The starting design is a 78-residue minibinder whose two helices lie across a mostly helical face of its target, a ribonuclease III domain-containing protein from Vampirovibrio.

Target sequence: MSEAADSAFHNLPHPRALAFLGDAVFELFLRELAVAQGLSQSRDLHDFTTRHAKASAQVALFHQLKPHLTEAELELVRQGRNVGVGTGRRSDQAAHRQATGLEALLGALALQQPSRLSELWALARPWLFNPPGAEG

Starting design: SSDAEEEEKEFDKEFEELSKEFKKAMRKLWDRLLEEAKSGGDIEEALEDYRRFIKIFALAMVKFFERFEERMRRLEEQ

Structure prediction before any mutation:
Amino acid sequence: MSEAADSAFHNLPHPRALAFLGDAVFELFLRELAVAQGLSQSRDLHDFTTRHAKASAQVALFHQLKPHLTEAELELVRQGRNVGVGTGRRSDQAAHRQATGLEALLGALALQQPSRLSELWALARPWLFNPPGAEG
Amino acid sequence: SSDAEEEEKEFDKEFEELSKEFKKAMRKLWDRLLEEAKSGGDIEEALEDYRRFIKIFALAMVKFFERFEERMRRLEEQ
Repeated sequence: MSEAADSAFHNLPHPRALAFLGDAVFELFLRELAVAQGLSQSRDLHDFTTRHAKASAQVALFHQLKPHLTEAELELVRQGRNVGVGTGRRSDQAAHRQATGLEALLGALALQQPSRLSELWALARPWLFNPPGAEG
Repeated sequence: SSDAEEEEKEFDKEFEELSKEFKKAMRKLWDRLLEEAKSGGDIEEALEDYRRFIKIFALAMVKFFERFEERMRRLEEQ
């Protein structure tokens, strides 16, 4: 129970607020990562963060993280997906909703389980530098 | 109930406004970071300022949501 209390979120903000916070938290992570890579020119910093902030990139990141998520964390992702706003084309809607799901989880972790968030960042970092099949 | 639905609608409206202000501030801080990178300035310090700003807004969001939760609980008591 007490260790599982890290997986037991309580009095969380509305999932839309969590996704808003998670978007900002994720952008911060990408920007810190870009600086750590030595990307010091403004074009390179912008290109790196834009590439990885796209909904499709967030969907791919979620699939890399998914095997490491608890049931409580997966439930938060589902709740965030359910409040994602569907706009434009149907294929874009699905990616946007899934990205909102990841963002809601990140927001909840930032608020209540920052050590757990750091664990997920450690899992994400190698993938972001060496995504499978990326040549170019 | 219809009272709860109205409260959620007001929450959504206020949340959208807060989100808009936050995104403007984040863009401004990001633009400063890019300028520091371009000029060879202290990128690490700019990132720390960014980090502090996110913490301030996270606390504001928690307070904002706590007020909403309290109002919803009072409506349930009616």

From the binder's first helix, Phe15, Ser19 and Phe22 gather around the target's Phe20, Asp12 pairs with the target's Arg16, and Trp30 rests against its Arg31 and Leu45. The second helix runs from Ile43, beside the target's Val35, past its Leu28 and Leu21, to Phe65, beside its Pro13 and His14.

All the complexes described here are models, so structures and binding outcomes alike are computed, not measured. Each mutant carries one edit to the binder and is compared with the template, the best design up to that point.

Q: Which better describes the F65T mutant: a stronger binder than the template, or a weaker one?

A: Neither; it is predicted to bind about equally. Phe65, on the second helix, lies against the target's loop residues Pro13 and His14. The small, polar threonine keeps only His14, and the binder's Val62 loses the target's Leu111. A large hydrophobic ring seems dispensable here. The template stays.

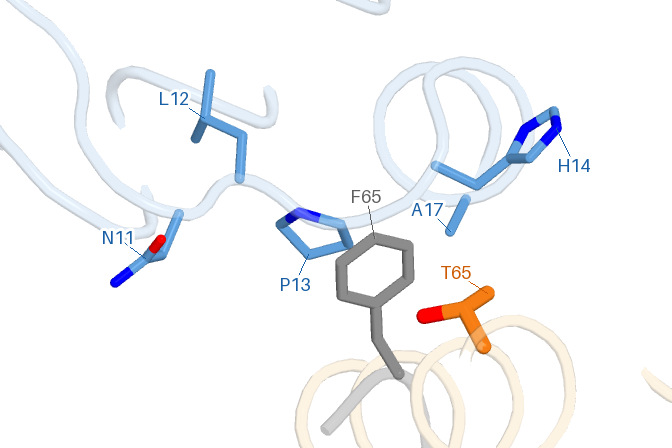
F65T near the target's Pro13 and His14, with the old side chain in gray, the new one in orange and target residues in blue. Here and below, any dashes link polar atoms that lie close in one sampled model; some don't hold up in repeat predictions, and the text doesn't count them.

Q: How does Y50L change binding to the target?

A: It leaves predicted binding much as it is. Tyr50, on the second helix, touches the target's Leu28 and Arg31 and hydrogen-bonds to the arginine. Leucine retains only Leu28, and the binder's Phe65 slips off the target's Pro13. This template tolerates those losses, but the edit is not kept.

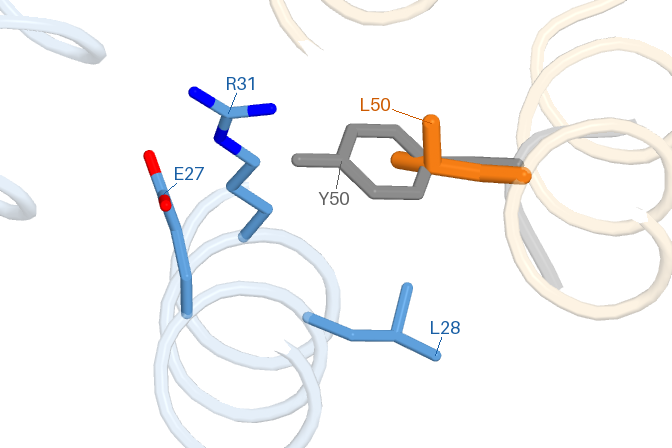
Y50L with the target's Glu27, Leu28 and Arg31.

Q: In what direction, if any, would R51A move binding?

A: Predicted binding stays put. The binder's Arg51 forms a salt bridge with the target's Glu32, while alanine touches its Leu28 instead. Exposed salt bridges often contribute little because water competes for both charges, which may apply here. Arg51 remains.

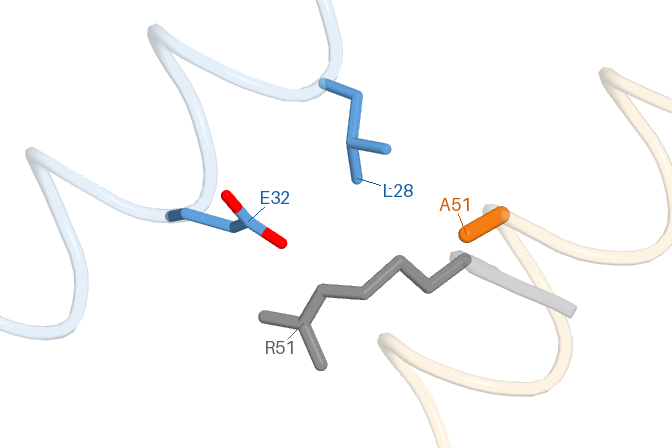
R51A with the target's Leu28 and Glu32.

Q: What impact does F65H have on binding strength?

A: Predicted strength increases. Histidine gives up the target's Pro13 but stays against His14, and the binder's Val62 shifts from the target's Leu111 to Pro13. Since threonine only matched phenylalanine, polarity alone is probably not enough; a ring that is also polar may suit this loop. F65H enters the template.

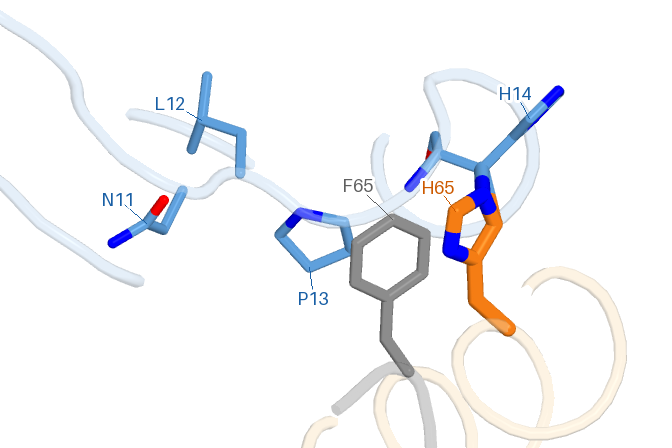
F65H beside the target's loop from Asn11 to His14.

Q: Is the F15E mutant a stronger binder than the template, or a weaker one?

A: A weaker one, by prediction. Phe15, on the first helix, lies against the target's Arg16 and Phe20. With glutamate, the model finds no reliable placement for the binder. A possible charge pair with Arg16 seems a poor substitute for a nonpolar ring, and the edit is dropped.

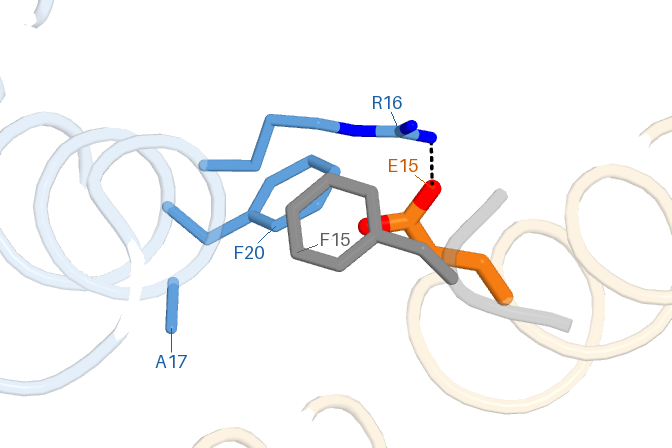
F15E with the target's Arg16, Ala17 and Phe20.

Q: How does F15Y change binding?

A: It erodes predicted binding. Tyrosine preserves the ring that meets the target's Arg16 and Phe20, adding only a hydroxyl, yet the binder's position becomes uncertain. The site may lack room for that group or a partner to satisfy it. Phe15 stays.

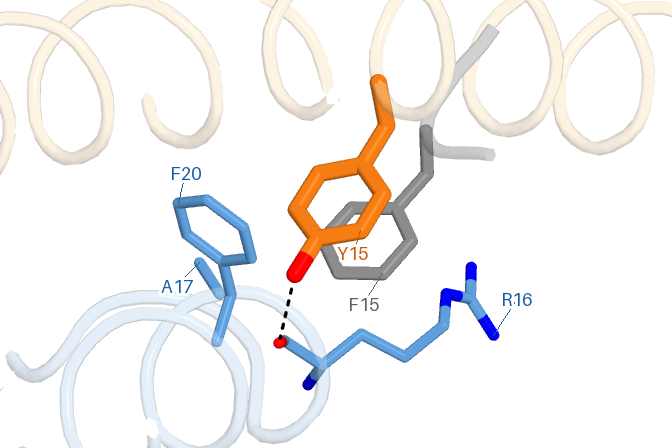
F15Y with the target's Arg16, Ala17 and Phe20.

Q: Which way, if any, would F11S move binding?

A: Sharply downward, in the prediction. In this template the binder's Phe11 only grazes the target's Arg16, but the serine mutant has no dependable docking arrangement. So light a contact does not explain the loss. The ring might instead support the binder's own fold, and it is retained.

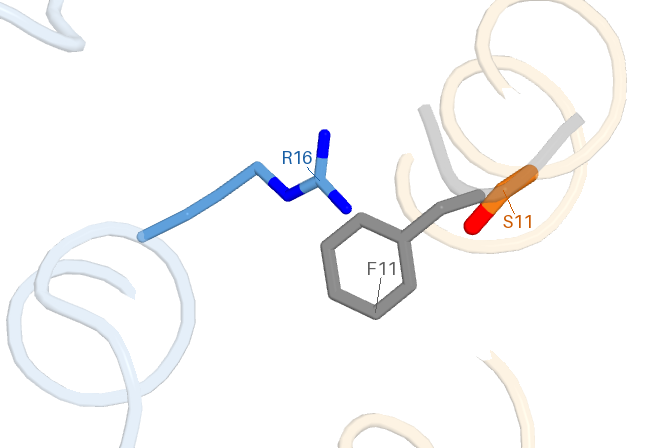
F11S near the target's Arg16.

Q: What is the impact of F22V on binding strength?

A: Predicted strength increases greatly. Valine touches the target's Phe20 just as the first helix's Phe22 does, so the differences lie elsewhere. The binder's His65 gains a hydrogen bond to the target's His14 and Leu47 reaches Arg31, while the binder's Phe15 leaves Phe20 and Tyr50 leaves Leu28. A smaller nonpolar side chain perhaps lets the helices settle more favorably. F22V joins F65H in the template.

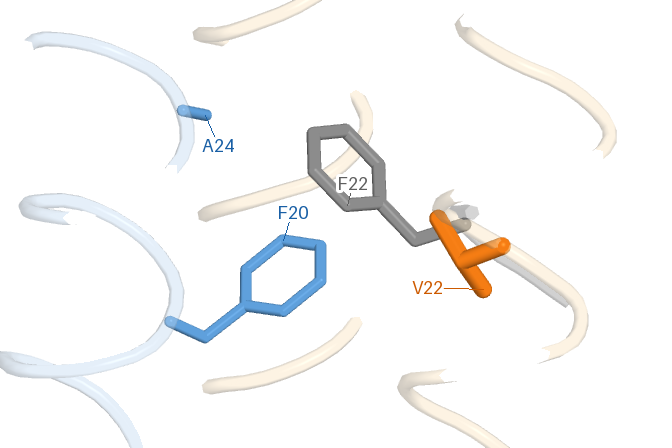
F22V with the target's Phe20 and Ala24.

Q: Does K38R make a stronger binder or a weaker one?

A: Neither; modelled binding is about equal. Lys38, on the first helix, brushes the target's loop at Ser40 and Gln41. Arginine hydrogen-bonds to the Ser40 backbone, but the binder's Tyr50 loses contact with the target's Arg31. Gain and loss may cancel, and the template is unchanged.

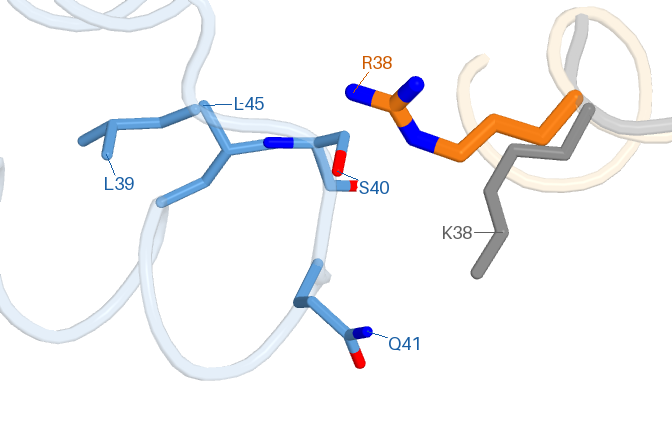
K38R with the target's Leu39, Ser40, Gln41 and Leu45.

Q: Briefly, what does W30G do to binding?

A: It severely erodes predicted binding. Trp30, on the first helix, offers a broad ring to the target's Arg31, and with glycine the complex cannot be modelled with confidence. Glycine both removes that surface and tends to loosen helices, so either effect could be responsible. Trp30 stays.

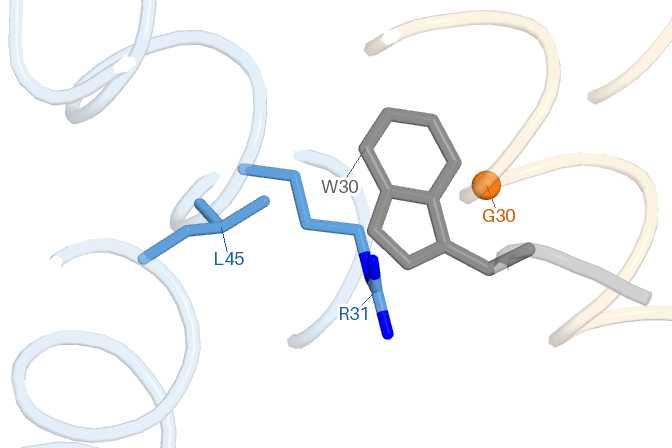
W30G with the target's Arg31 and Leu45.

Q: In what direction, if any, does M61Y move binding?

A: Steeply downward, as computed. Met61, on the second helix, fits against the target's Phe20, whereas the tyrosine mutant has no trustworthy placement. A flexible methionine can probably mold itself to a space that a rigid, hydroxyl-tipped ring cannot enter. The edit is discarded.

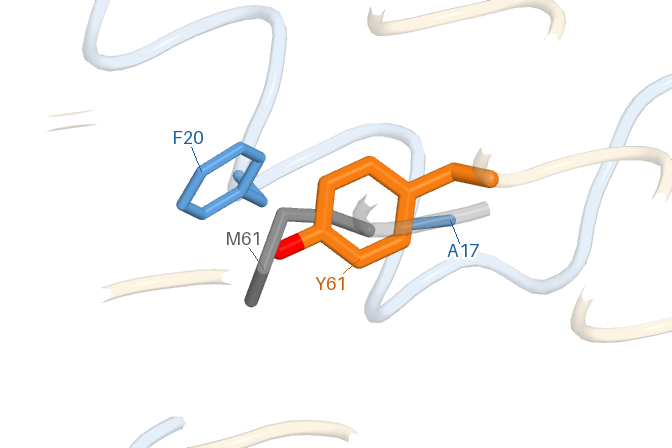
M61Y with the target's Ala17 and Phe20.

Q: How is binding strength affected by F57W?

A: Predicted strength decreases. Phe57, on the second helix, makes only glancing contact with the target's Phe20, and tryptophan does the same. The contacts offer no explanation, though the larger ring may crowd the binder's own helices. Phe57 remains.

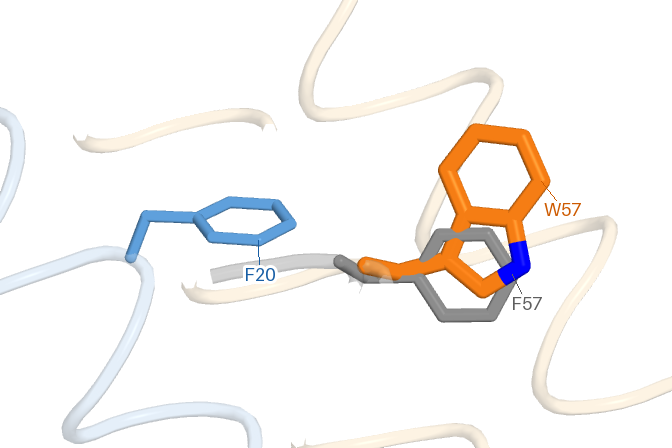
F57W near the target's Phe20.

Q: Which describes the D12E mutant: stronger than the template, or weaker?

A: Much weaker, according to the model. Glutamate preserves the salt bridge from the binder's Asp12 to the target's Arg16, but the binder's His65 loses the hydrogen bond and close contact it has with that arginine in this template. New contacts from the binder's Met26 to the target's Ala24, and from Tyr50 to Leu28, do not compensate. The longer acid may hold Arg16 where His65 cannot share it. Asp12 is kept.

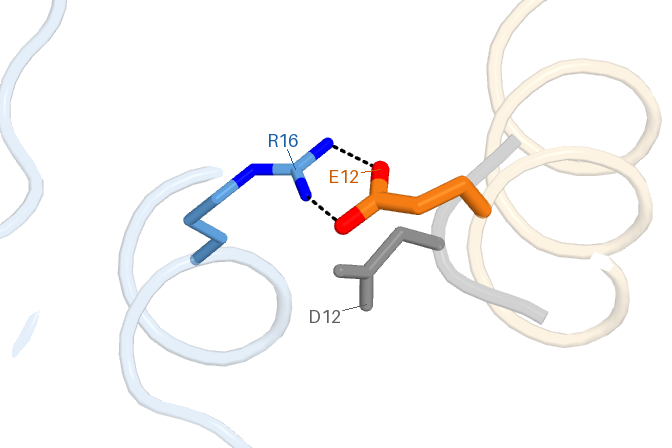
D12E near the target's Arg16, with the old binder superimposed on the new pose.

Q: How does F15N change binding?

A: It greatly erodes predicted binding. The binder's Phe15 now rests against the target's Arg16, and asparagine leaves the docking unresolved. Asparagine is neutral, so the trouble at this position seems to go beyond charge to the loss of a well-fitting nonpolar ring. The template stands.

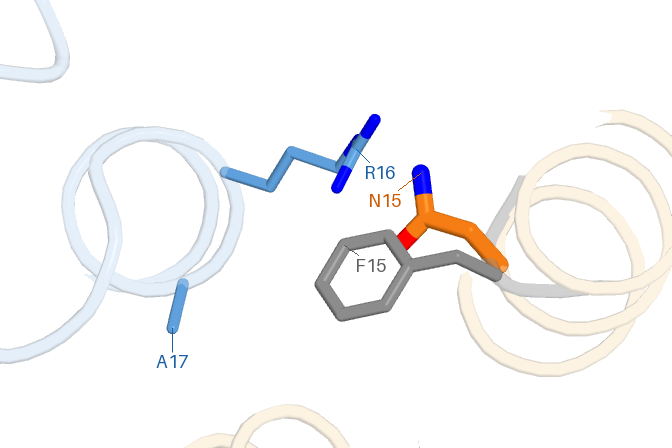
F15N near the target's Arg16 and Ala17, with the mutant superimposed on the earlier design's pose.

Q: In what direction, if any, would Y50L move binding in the current template?

A: Far downward, by prediction. The binder's Tyr50 now touches the target's Arg31 but not Leu28, and the leucine mutant finds no convincing position. The same edit was neutral in the starting design, where leucine could lean on Leu28. The interface with F65H and F22V may no longer offer that fallback. Tyr50 stays.

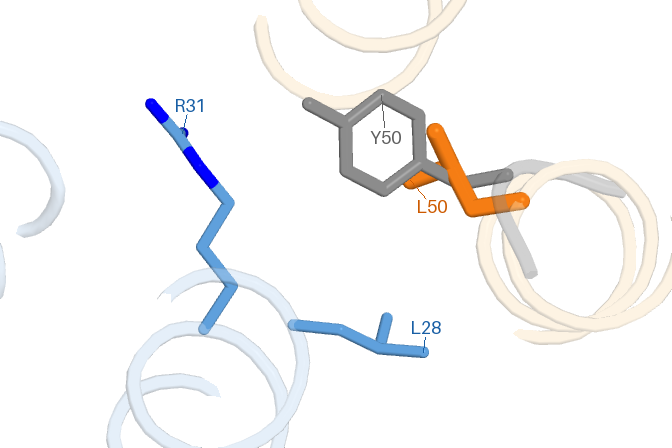
Y50L with the target's Leu28 and Arg31.

Q: What impact does E8P have on binding strength?

A: Predicted strength falls sharply. Neither the binder's Glu8 nor the proline has a lasting target contact here. Elsewhere, the binder's Phe15 gains the target's Ala17, while His65 no longer lies against Arg16. Proline lacks the backbone NH that a helix needs, so it probably distorts the first helix just ahead of Phe11 and Asp12. The edit is set aside.

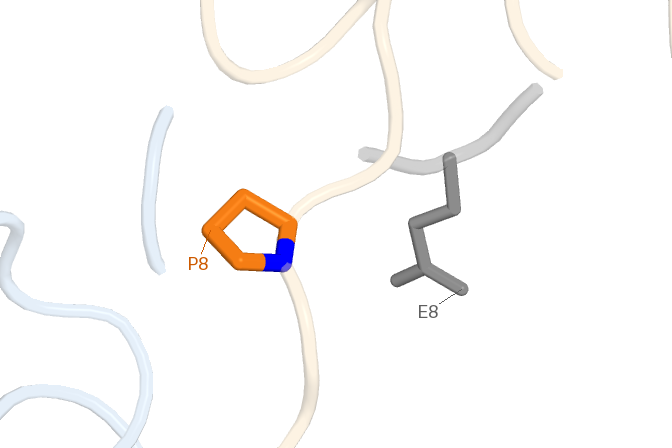
E8P, with the old binder superimposed on the new pose and no target residue near enough to draw.

Q: Is the V62I mutant a stronger binder than the template, or a weaker one?

A: A stronger one, as modelled. On the second helix, isoleucine keeps valine's contact with the target's Pro13, and the binder's Phe15 gains the target's Ala17. The extra carbon plausibly fills this nonpolar spot more snugly. V62I is carried forward with F65H and F22V.

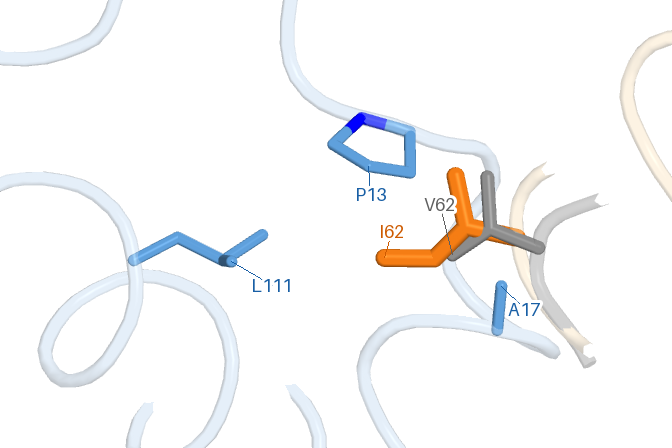
V62I with the target's Pro13, Ala17 and Leu111.

Q: How does L47K change binding?

A: It erodes predicted binding badly. Leu47, on the second helix, spans the target's Arg31, Glu32 and Val35; lysine holds only Glu32. The binder's Ile43 also loses Val35, and Leu34 loses Ser42. A new hydrogen bond from the binder's Lys38 to the target's Ser40 backbone and a contact from Tyr50 to Leu28 fall short. Despite its charged residues, this patch seems to want nonpolar cover. Leu47 is retained.

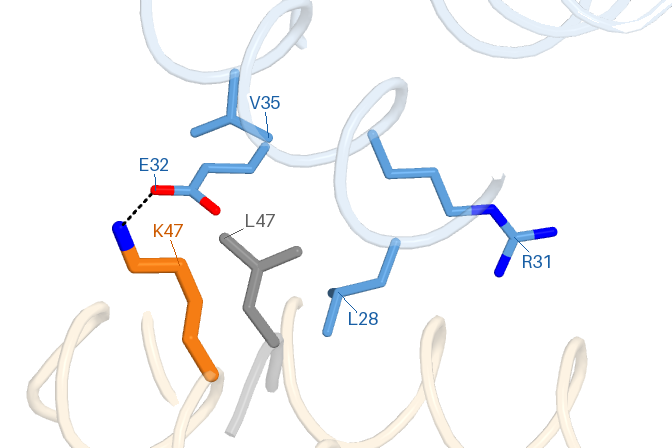
L47K with the target's Leu28, Arg31, Glu32 and Val35.

Q: Which way, if any, would F15E move binding now that Ile62 is in place?

A: Strongly downward, in the prediction. The binder's Phe15 covers the target's Arg16 and Ala17, and glutamate again leaves the model unsure where the binder sits. The acid presumably cannot supply the same nonpolar surface, and the template is unchanged.

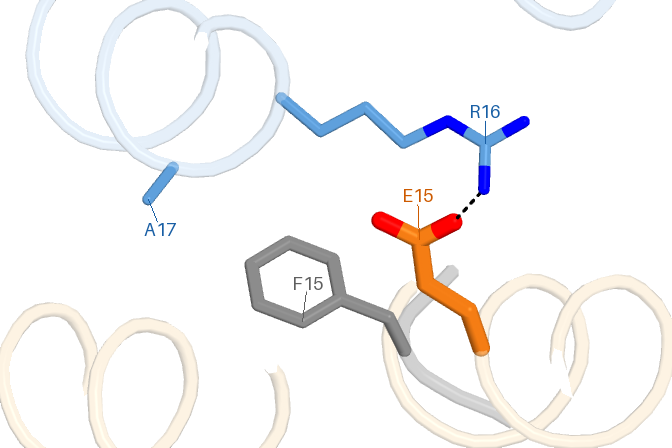
F15E with the target's Arg16 and Ala17.

The best design overall combines F65H, F22V and V62I. It has a confidently modelled interface and is predicted to bind far better than the start.

Final design: SSDAEEEEKEFDKEFEELSKEVKKAMRKLWDRLLEEAKSGGDIEEALEDYRRFIKIFALAMIKFHERFEERMRRLEEQ

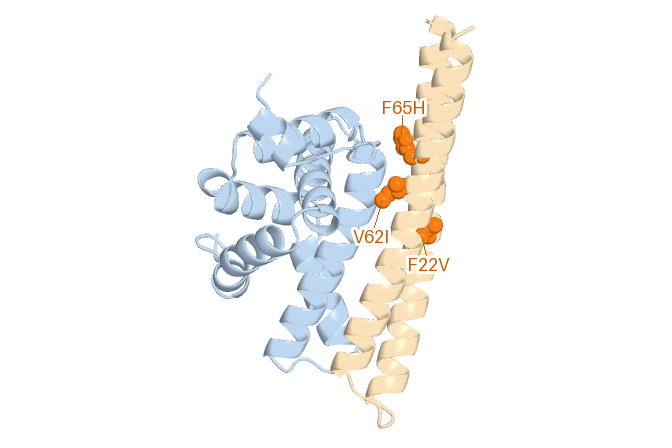
The whole final complex, with the target in pale blue, the binder in pale orange and side chains that differ from the start as orange spheres.

Around the target's Pro13, His14, Arg16 and Ala17, the predictions favor phenylalanine at binder position 15, isoleucine at 62, a short acid at 12 and histidine at 65, which hydrogen-bonds to both His14 and Arg16 in the final model. Around the target's Phe20 they favor modest or flexible nonpolar side chains, with valine at binder position 22 and methionine at 61. Along the target's Arg31, Glu32 and Val35 they favor broad cover from the binder's Trp30, Tyr50 and Leu47. Binder positions 38 and 51 appear more forgiving, on the evidence of one edit each.

The predictions argue against polar replacements for the binder's Phe15, even tyrosine, and against bulky rings at 22 and 61, a longer acid at 12 or lysine at 47. They also disfavor proline at 8, glycine at 30, and swapping the lightly contacting Phe11 and Phe57 for serine and tryptophan respectively. Once His65 and Val22 are present, they favor keeping the aromatic ring at 50 against the target's Arg31.